# Reshaping a minibinder against a bacterial globin

Target, a bacterial globin: MTEHPLSPTDVFERIGHEGFERLVHAFYQRVATDDILRPMYPSGDLAPAERRLRLFLEQYFGGPTTYSQQRGHPRLRARHLRFPIDQAARDRWVSLMLAALEEAELPDDVAAIMRQYFEQAATFLINRSPFMGGMFSTQPPQTQDET

Starting binder, 94 residues: QRREYTPEELERIIDFFVENMFPQLALMFFQFMPDDEDDEEAEEAMRIIFEIMDLMREPGAYEKIKEKLEELFDLFDGVSLDEFLDYLWDEMNQ

Predicted complex (target, then binder):
Amino acid sequence: MTEHPLSPTDVFERIGHEGFERLVHAFYQRVATDDILRPMYPSGDLAPAERRLRLFLEQYFGGPTTYSQQRGHPRLRARHLRFPIDQAARDRWVSLMLAALEEAELPDDVAAIMRQYFEQAATFLINRSPFMGGMFSTQPPQTQDET
Amino acid sequence: QRREYTPEELERIIDFFVENMFPQLALMFFQFMPDDEDDEEAEEAMRIIFEIMDLMREPGAYEKIKEKLEELFDLFDGVSLDEFLDYLWDEMNQ
Repeated sequence: MTEHPLSPTDVFERIGHEGFERLVHAFYQRVATDDILRPMYPSGDLAPAERRLRLFLEQYFGGPTTYSQQRGHPRLRARHLRFPIDQAARDRWVSLMLAALEEAELPDDVAAIMRQYFEQAATFLINRSPFMGGMFSTQPPQTQDET
Repeated sequence: QRREYTPEELERIIDFFVENMFPQLALMFFQFMPDDEDDEEAEEAMRIIFEIMDLMREPGAYEKIKEKLEELFDLFDGVSLDEFLDYLWDEMNQ
């Protein structure tokens, strides 16, 4: 009678690097021609973004900590980071990610866990827009300095 | 309206955040941060997020997670960790 519910940290063992590679590749193939999401990647090559997302998902789902092993010496900079949260981008993101999840043909229990995570992430940002504007404010005067 | 939290309250706030919000926020961060290799602050933000992900695997690491959140918030204008903690506390007590 032992139940062993699949935990997010069990997923990497189940589908391995190759499962994450299929999922993330399918997602970025869709991003490549998307009129909303593609412009958010100004580089001409999506491979770096694809690698970063894959490494993040692998680590979240119980895989290796490859990215956090890198060491850097960041220099203090002017605070100017932006979190460009846009409802249309969030809606498009979840739509393309769920389509990629279907294409990846992962085991049903894995797919259910991933679907829940992706849907919660998209819903979280939509339902918390007033807080996100306060937490990750993008001050317009900082964005006007381009000449 | 600044509030001070007991160590027990702070631990509960951080645990609530880690369990209910941070993984979703982190995913969206990676999707919507500019893919600009010249933005060292965006790279630092991503590194801090990965460090928090590692700390989430450790039981009782809320103090270290709070320190990393302070470092993360220092990269953004207009939001303080104190305001964030107050927001989380209000969410927990609805």

The site is largely hydrophobic. Binder helix 1 lies against target Phe56, Trp93, Tyr117 and Phe124, while helix 2 meets target Gln59, Tyr60 and Tyr67. Later binder segments touch target Leu81, Phe131 and Met135.

All structures and binding outcomes here are predictions from a modelled interface, not measurements. Each mutant is made from, and compared with, the running best, initially the starting binder.

## 1. Leu75Tyr

Would the binder bind better or worse after Leu75Tyr?

Prediction: Neither, it should be similar. In helix 3, tyrosine keeps leucine's contact with target Leu81, adds a backbone hydrogen bond to it and reaches target Pro74. These additions bring no clear benefit, so leucine stays.

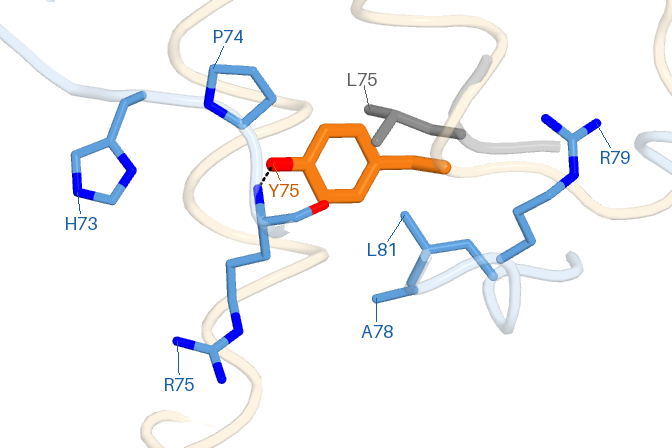
Leu75Tyr, with the old side chain gray, the new one orange, and target residues including Pro74 and Leu81 blue. In every panel, a dashed line is a polar contact in that particular model; the discussion ignores those that don't recur across predictions.

## 2. Arg57Lys

Does Arg57Lys strengthen the binder's hold on the target?

Prediction: No, modelled binding stays roughly where it was. Arginine in helix 2 hydrogen-bonds to the backbone of target Gln59 and Gly63, whereas the shorter lysine only grazes target Gln59 and Thr65. Those bonds appear dispensable, but the change is not kept.

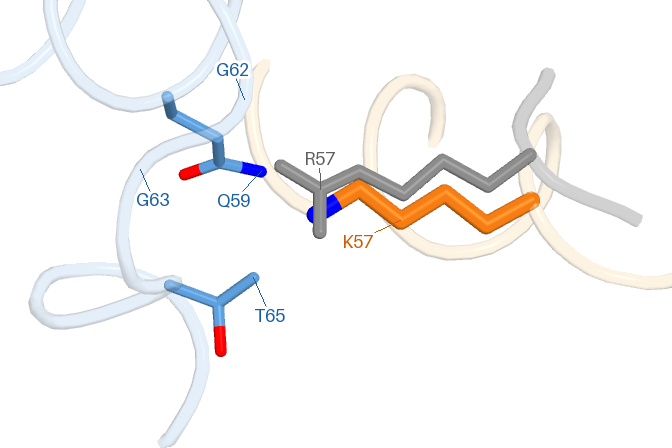
Arg57Lys beside target Gln59, Gly62, Gly63 and Thr65.

## 3. Met53Leu/Asp54Glu

Where does Met53Leu/Asp54Glu stand relative to the running best?

Prediction: Ahead in expected binding. In helix 2, leucine retains methionine's contacts with target Phe56 and Gln59, though not Tyr60. Glutamate rests against target Thr65, which the shorter aspartate only brushes. Leucine's lower flexibility or glutamate's reach may help, but their effects cannot be separated. Both carry forward.

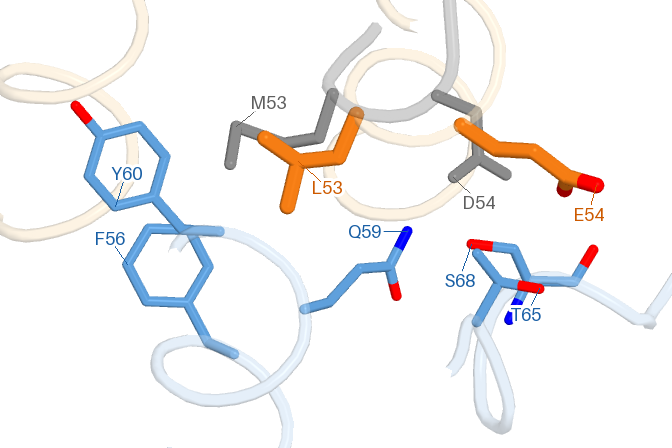
Met53Leu/Asp54Glu with target Phe56, Gln59, Tyr60 and Thr65.

## 4. Phe29His

Is the Phe29His mutant worse at binding than the running best?

Prediction: Yes, it is computed to be worse. Phenylalanine in helix 1 lies against target Phe83, while histidine finds no lasting contact, and binder Met33 loses that same partner. A smaller, more polar ring probably suits this greasy patch poorly. Phenylalanine stays.

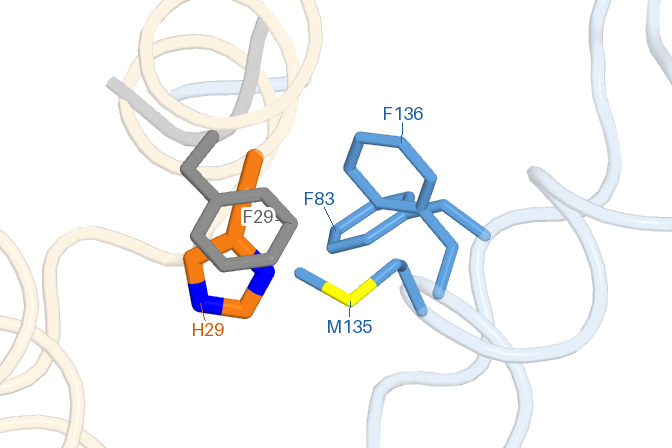
Phe29His with target Phe83, Met135 and Phe136.

## 5. Phe32Tyr/Gly78Ala

Which word fits binding after Phe32Tyr/Gly78Ala: stronger or weaker?

Prediction: Neither; it is modelled as about equal. Binder Phe32 in helix 1 nestles among target Met40, Ile85, Ala89 and Trp93. Tyrosine instead meets target Phe83 and Arg90, perhaps to accommodate its hydroxyl. The loop alanine skims target Gly134 and Met135, where glycine has no steady contact. Neither change is kept.

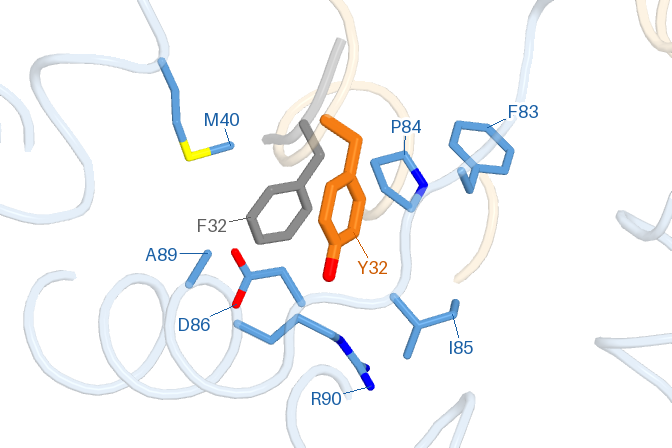
Phe32Tyr among target Met40, Phe83, Ile85, Ala89 and Arg90.

## 6. Met28Ile

Does Met28Ile reduce the binder's affinity?

Prediction: No, predicted affinity seems steady. In helix 1, isoleucine keeps methionine's contacts with target Leu125 and Phe136 but trades Trp93 and Ala121 for Phe124. One set of hydrophobic contacts apparently substitutes for another. Methionine stays.

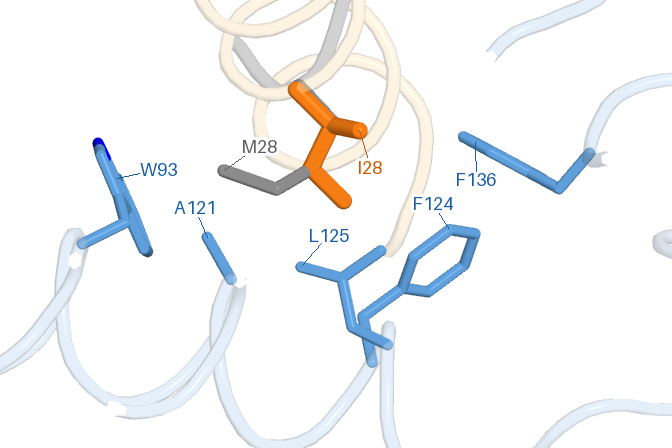
Met28Ile with target Trp93, Ala121, Phe124, Leu125 and Phe136.

## 7. Phe73Lys/Tyr87Gln

Would binding be better or worse after Phe73Lys/Tyr87Gln?

Prediction: Neither, it is expected to be similar. Lysine in helix 3 still touches target Met135, and glutamine in helix 4 still touches target Phe131. The binder's aromatic rings seem unnecessary for these contacts. The running best is unchanged.

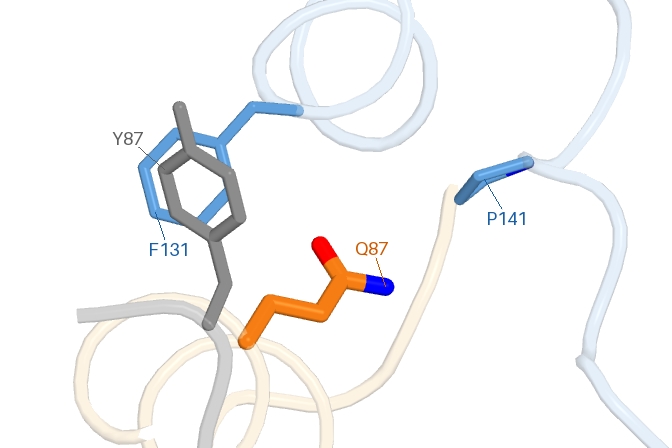
Tyr87Gln near target Phe131 and Pro141.

## 8. Glu40Pro

Does Glu40Pro strengthen the binder's grip?

Prediction: Yes, it strengthens modelled binding. Glutamate in helix 2 hardly reaches target Leu76, whereas proline sits against both Leu76 and His73 of the target. Binder Glu44 also gains target Leu76, and binder Glu41 and Asp74 hydrogen-bond to the backbone of target Arg77 and Arg79, respectively. A few contacts elsewhere disappear, but the rigid, nonpolar ring may settle the helix against this target loop. Proline carries forward.

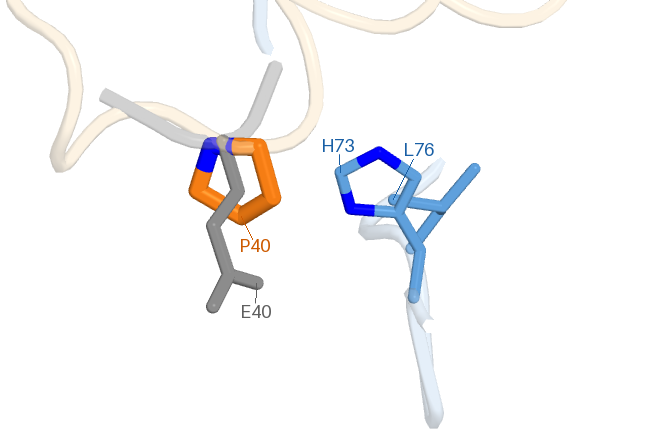
Glu40Pro beside target His73 and Leu76.

## 9. Met28Phe/Leu75Phe

Where does Met28Phe/Leu75Phe stand against the running best?

Prediction: Behind in computed binding. Binder Phe28 keeps target Trp93 and Ala121 and adds Ala122, Leu125 and Phe136. Binder position 75 moves its packing from target Leu76 to Leu81 and loses a backbone bond to target His80, while binder Glu41 and Glu44 lose contacts along the same loop. Extra bulk may disturb the fit, though either change could be responsible. Both are dropped.

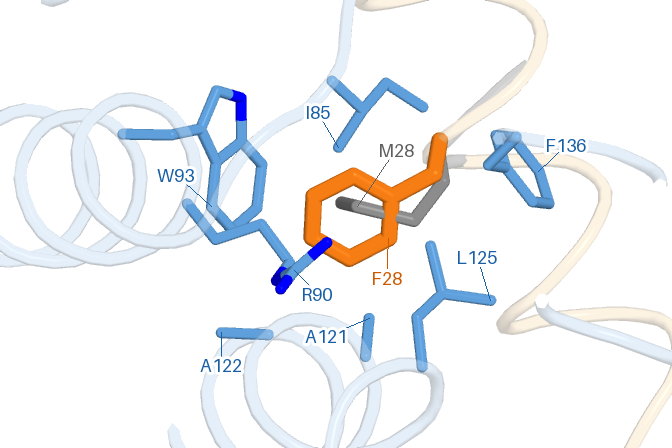
Met28Phe among target Trp93, Ala121, Ala122, Leu125 and Phe136.

## 10. Leu53Asp

Does the Leu53Asp mutant bind worse than the running best?

Prediction: Yes, it is predicted to be worse. Leucine lies against target Phe56 and Gln59; aspartate touches target Phe56 and Tyr60 and hydrogen-bonds to Gln59. Binder Leu27 loses target Phe56, and binder Arg57 switches backbone partners. Placing a charge against aromatic rings likely costs more than the new bond repays. Leucine stays.

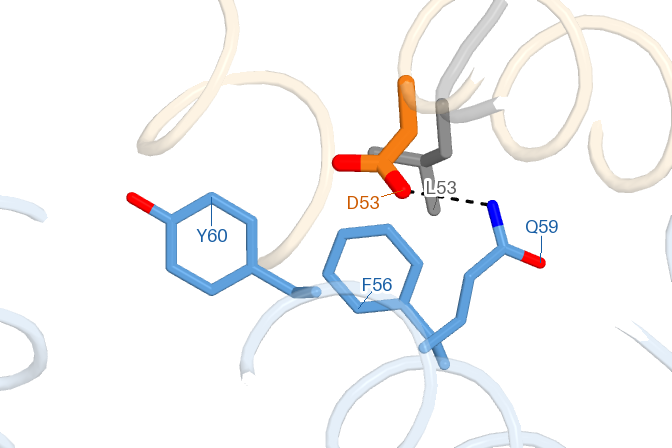
Leu53Asp with target Phe56, Gln59 and Tyr60.

## 11. Leu27Ile/Met28Leu

Stronger or weaker: which describes binding after Leu27Ile/Met28Leu?

Prediction: Neither; it is computed to be about equal. Binder position 27 keeps target Phe56, Trp93, Tyr117 and Phe118 while exchanging target Ala121 for target Leu53. Position 28 leaves target Trp93 and Ala121 for Arg90. Preserved contact with the aromatic cluster may explain the tolerance. Neither change is kept.

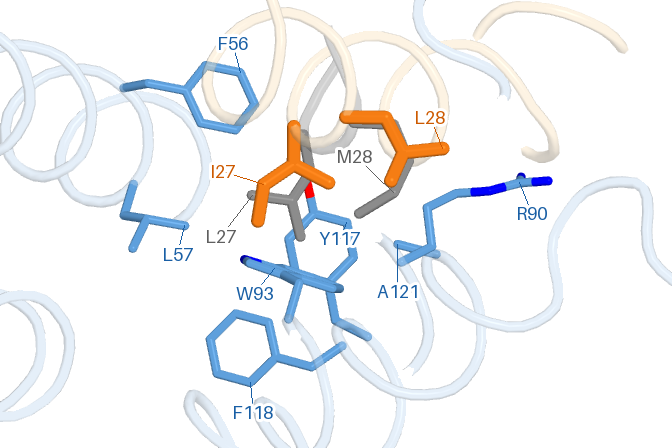
Leu27Ile/Met28Leu with target Phe56, Arg90, Trp93, Tyr117 and Phe118.

## 12. Leu53Lys

Does Leu53Lys reduce affinity for the target?

Prediction: Yes, predicted affinity falls sharply. Lysine gives up leucine's contacts with target Phe56 and Gln59, instead touching target Tyr60 and bonding to its backbone. The binder shifts position, its Leu27 losing target Phe56 and its Met28 losing target Trp93 and Ala121. A long, charged side chain here apparently unsettles helix 1 too. Leucine stays.

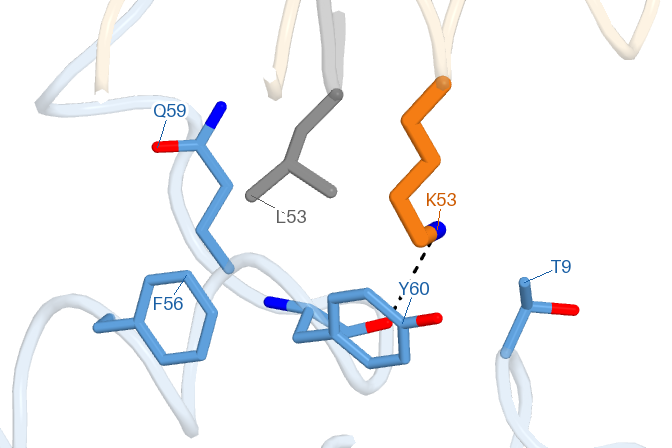
Leu53Lys with target Thr9, Phe56, Gln59 and Tyr60.

## 13. Glu37Arg

Would the binder bind better or worse after Glu37Arg?

Prediction: Neither, modelled binding is similar. This loop glutamate only brushes target Arg52, and arginine has no consistent partner. The position is probably too peripheral for charge reversal to matter. Glutamate stays.

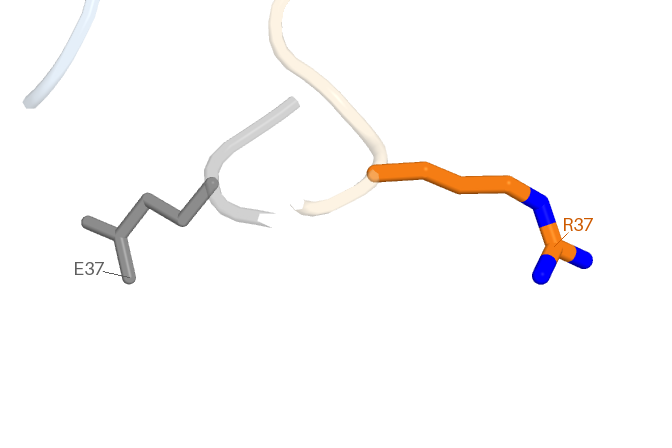
Glu37Arg, with the old binder laid onto the new pose and no target residue near enough to draw.

## 14. Gln31Ile

Does Gln31Ile tighten the binder's hold?

Prediction: Yes, it strengthens predicted binding. In helix 1, isoleucine keeps the packing against target Leu53 and Trp93, and its backbone still bonds to target Tyr41. Glutamine's hydrogen bond to target Trp93 and contact with target Phe27 are lost, so contacts alone do not explain the gain. A nonpolar side chain may simply be cheaper to bury here than an amide. Isoleucine carries forward.

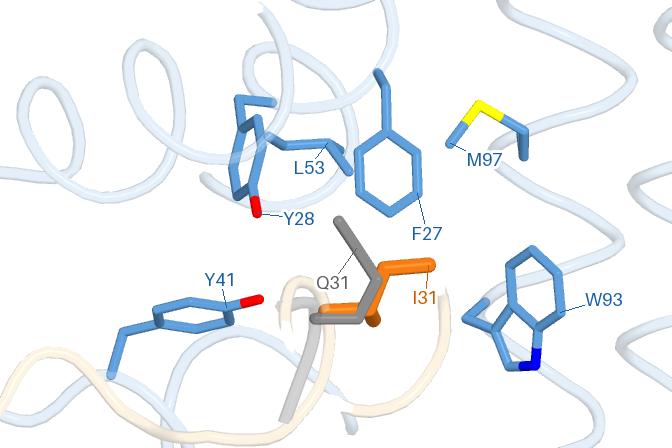
Gln31Ile among target Phe27, Tyr41, Leu53 and Trp93.

## 15. Leu25Met/Ala42Gln

How does Leu25Met/Ala42Gln compare with the running best?

Prediction: Level in expected binding. In helix 1, methionine keeps leucine's contacts with target Met132 and Phe136 and swaps Phe124 for Met135, a seemingly even hydrophobic trade. In helix 2, glutamine only skims target Leu81, as alanine does. Neither change is kept.

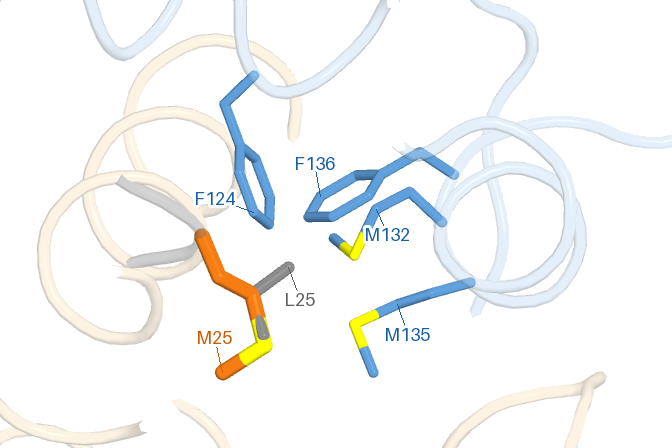
Leu25Met with target Phe124, Met132, Met135 and Phe136.

## 16. Leu53Met/Glu54Asp

Is Leu53Met/Glu54Asp worse at binding than the running best?

Prediction: Yes, it is modelled as worse, in agreement with mutant 3, which it reverses. Methionine touches target Phe56, Gln59 and Tyr60, just as leucine now does. Aspartate bonds to target Gln59 but lacks glutamate's packing and hydrogen bond with target Thr65, and binder Glu41 loses its salt bridge to target Arg77. Shorter reach at position 54 is a plausible cause, though neither change is isolated. Both are dropped.

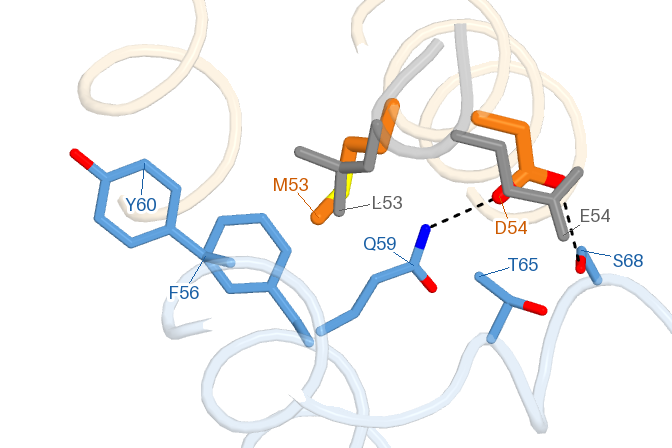
Leu53Met/Glu54Asp with target Phe56, Gln59, Tyr60 and Thr65.

## What this target wants

The best design overall: QRREYTPEELERIIDFFVENMFPQLALMFFIFMPDDEDDPEAEEAMRIIFEILELMREPGAYEKIKEKLEELFDLFDGVSLDEFLDYLWDEMNQ

It carries Gln31Ile/Glu40Pro/Met53Leu/Asp54Glu and is predicted to bind far better than the start, with a confidently modelled interface.

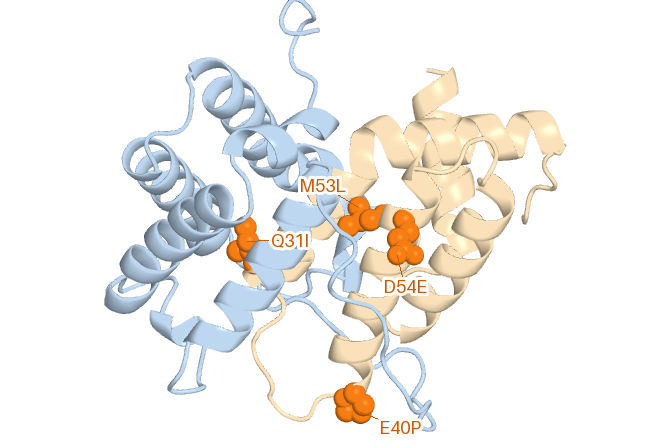
The final complex, with the target pale blue, the binder pale orange and side chains that differ from the start as orange spheres.

The predictions favor a hydrophobic face on binder helix 1. Its Leu27, Met28, Ile31 and Phe32 gather around target Trp93, and its Phe29 covers target Phe83. Similar nonpolar side chains are tolerated at binder positions 25, 27 and 28, and isoleucine is preferred to glutamine at 31.

On helix 2, they favor proline at 40 by the target's Leu76 loop, and leucine at 53 paired with glutamate at 54, facing target Phe56 and Thr65 respectively. Binder residues 74 to 77 complete the site with backbone hydrogen bonds along target Arg79 to Leu81.

They argue against either charge at binder position 53, especially lysine, against histidine at 29, and against phenylalanines at 28 and 75 together. Extra contacts alone do not reliably improve predicted binding; matching each side chain's size and polarity to its surroundings appears to matter more.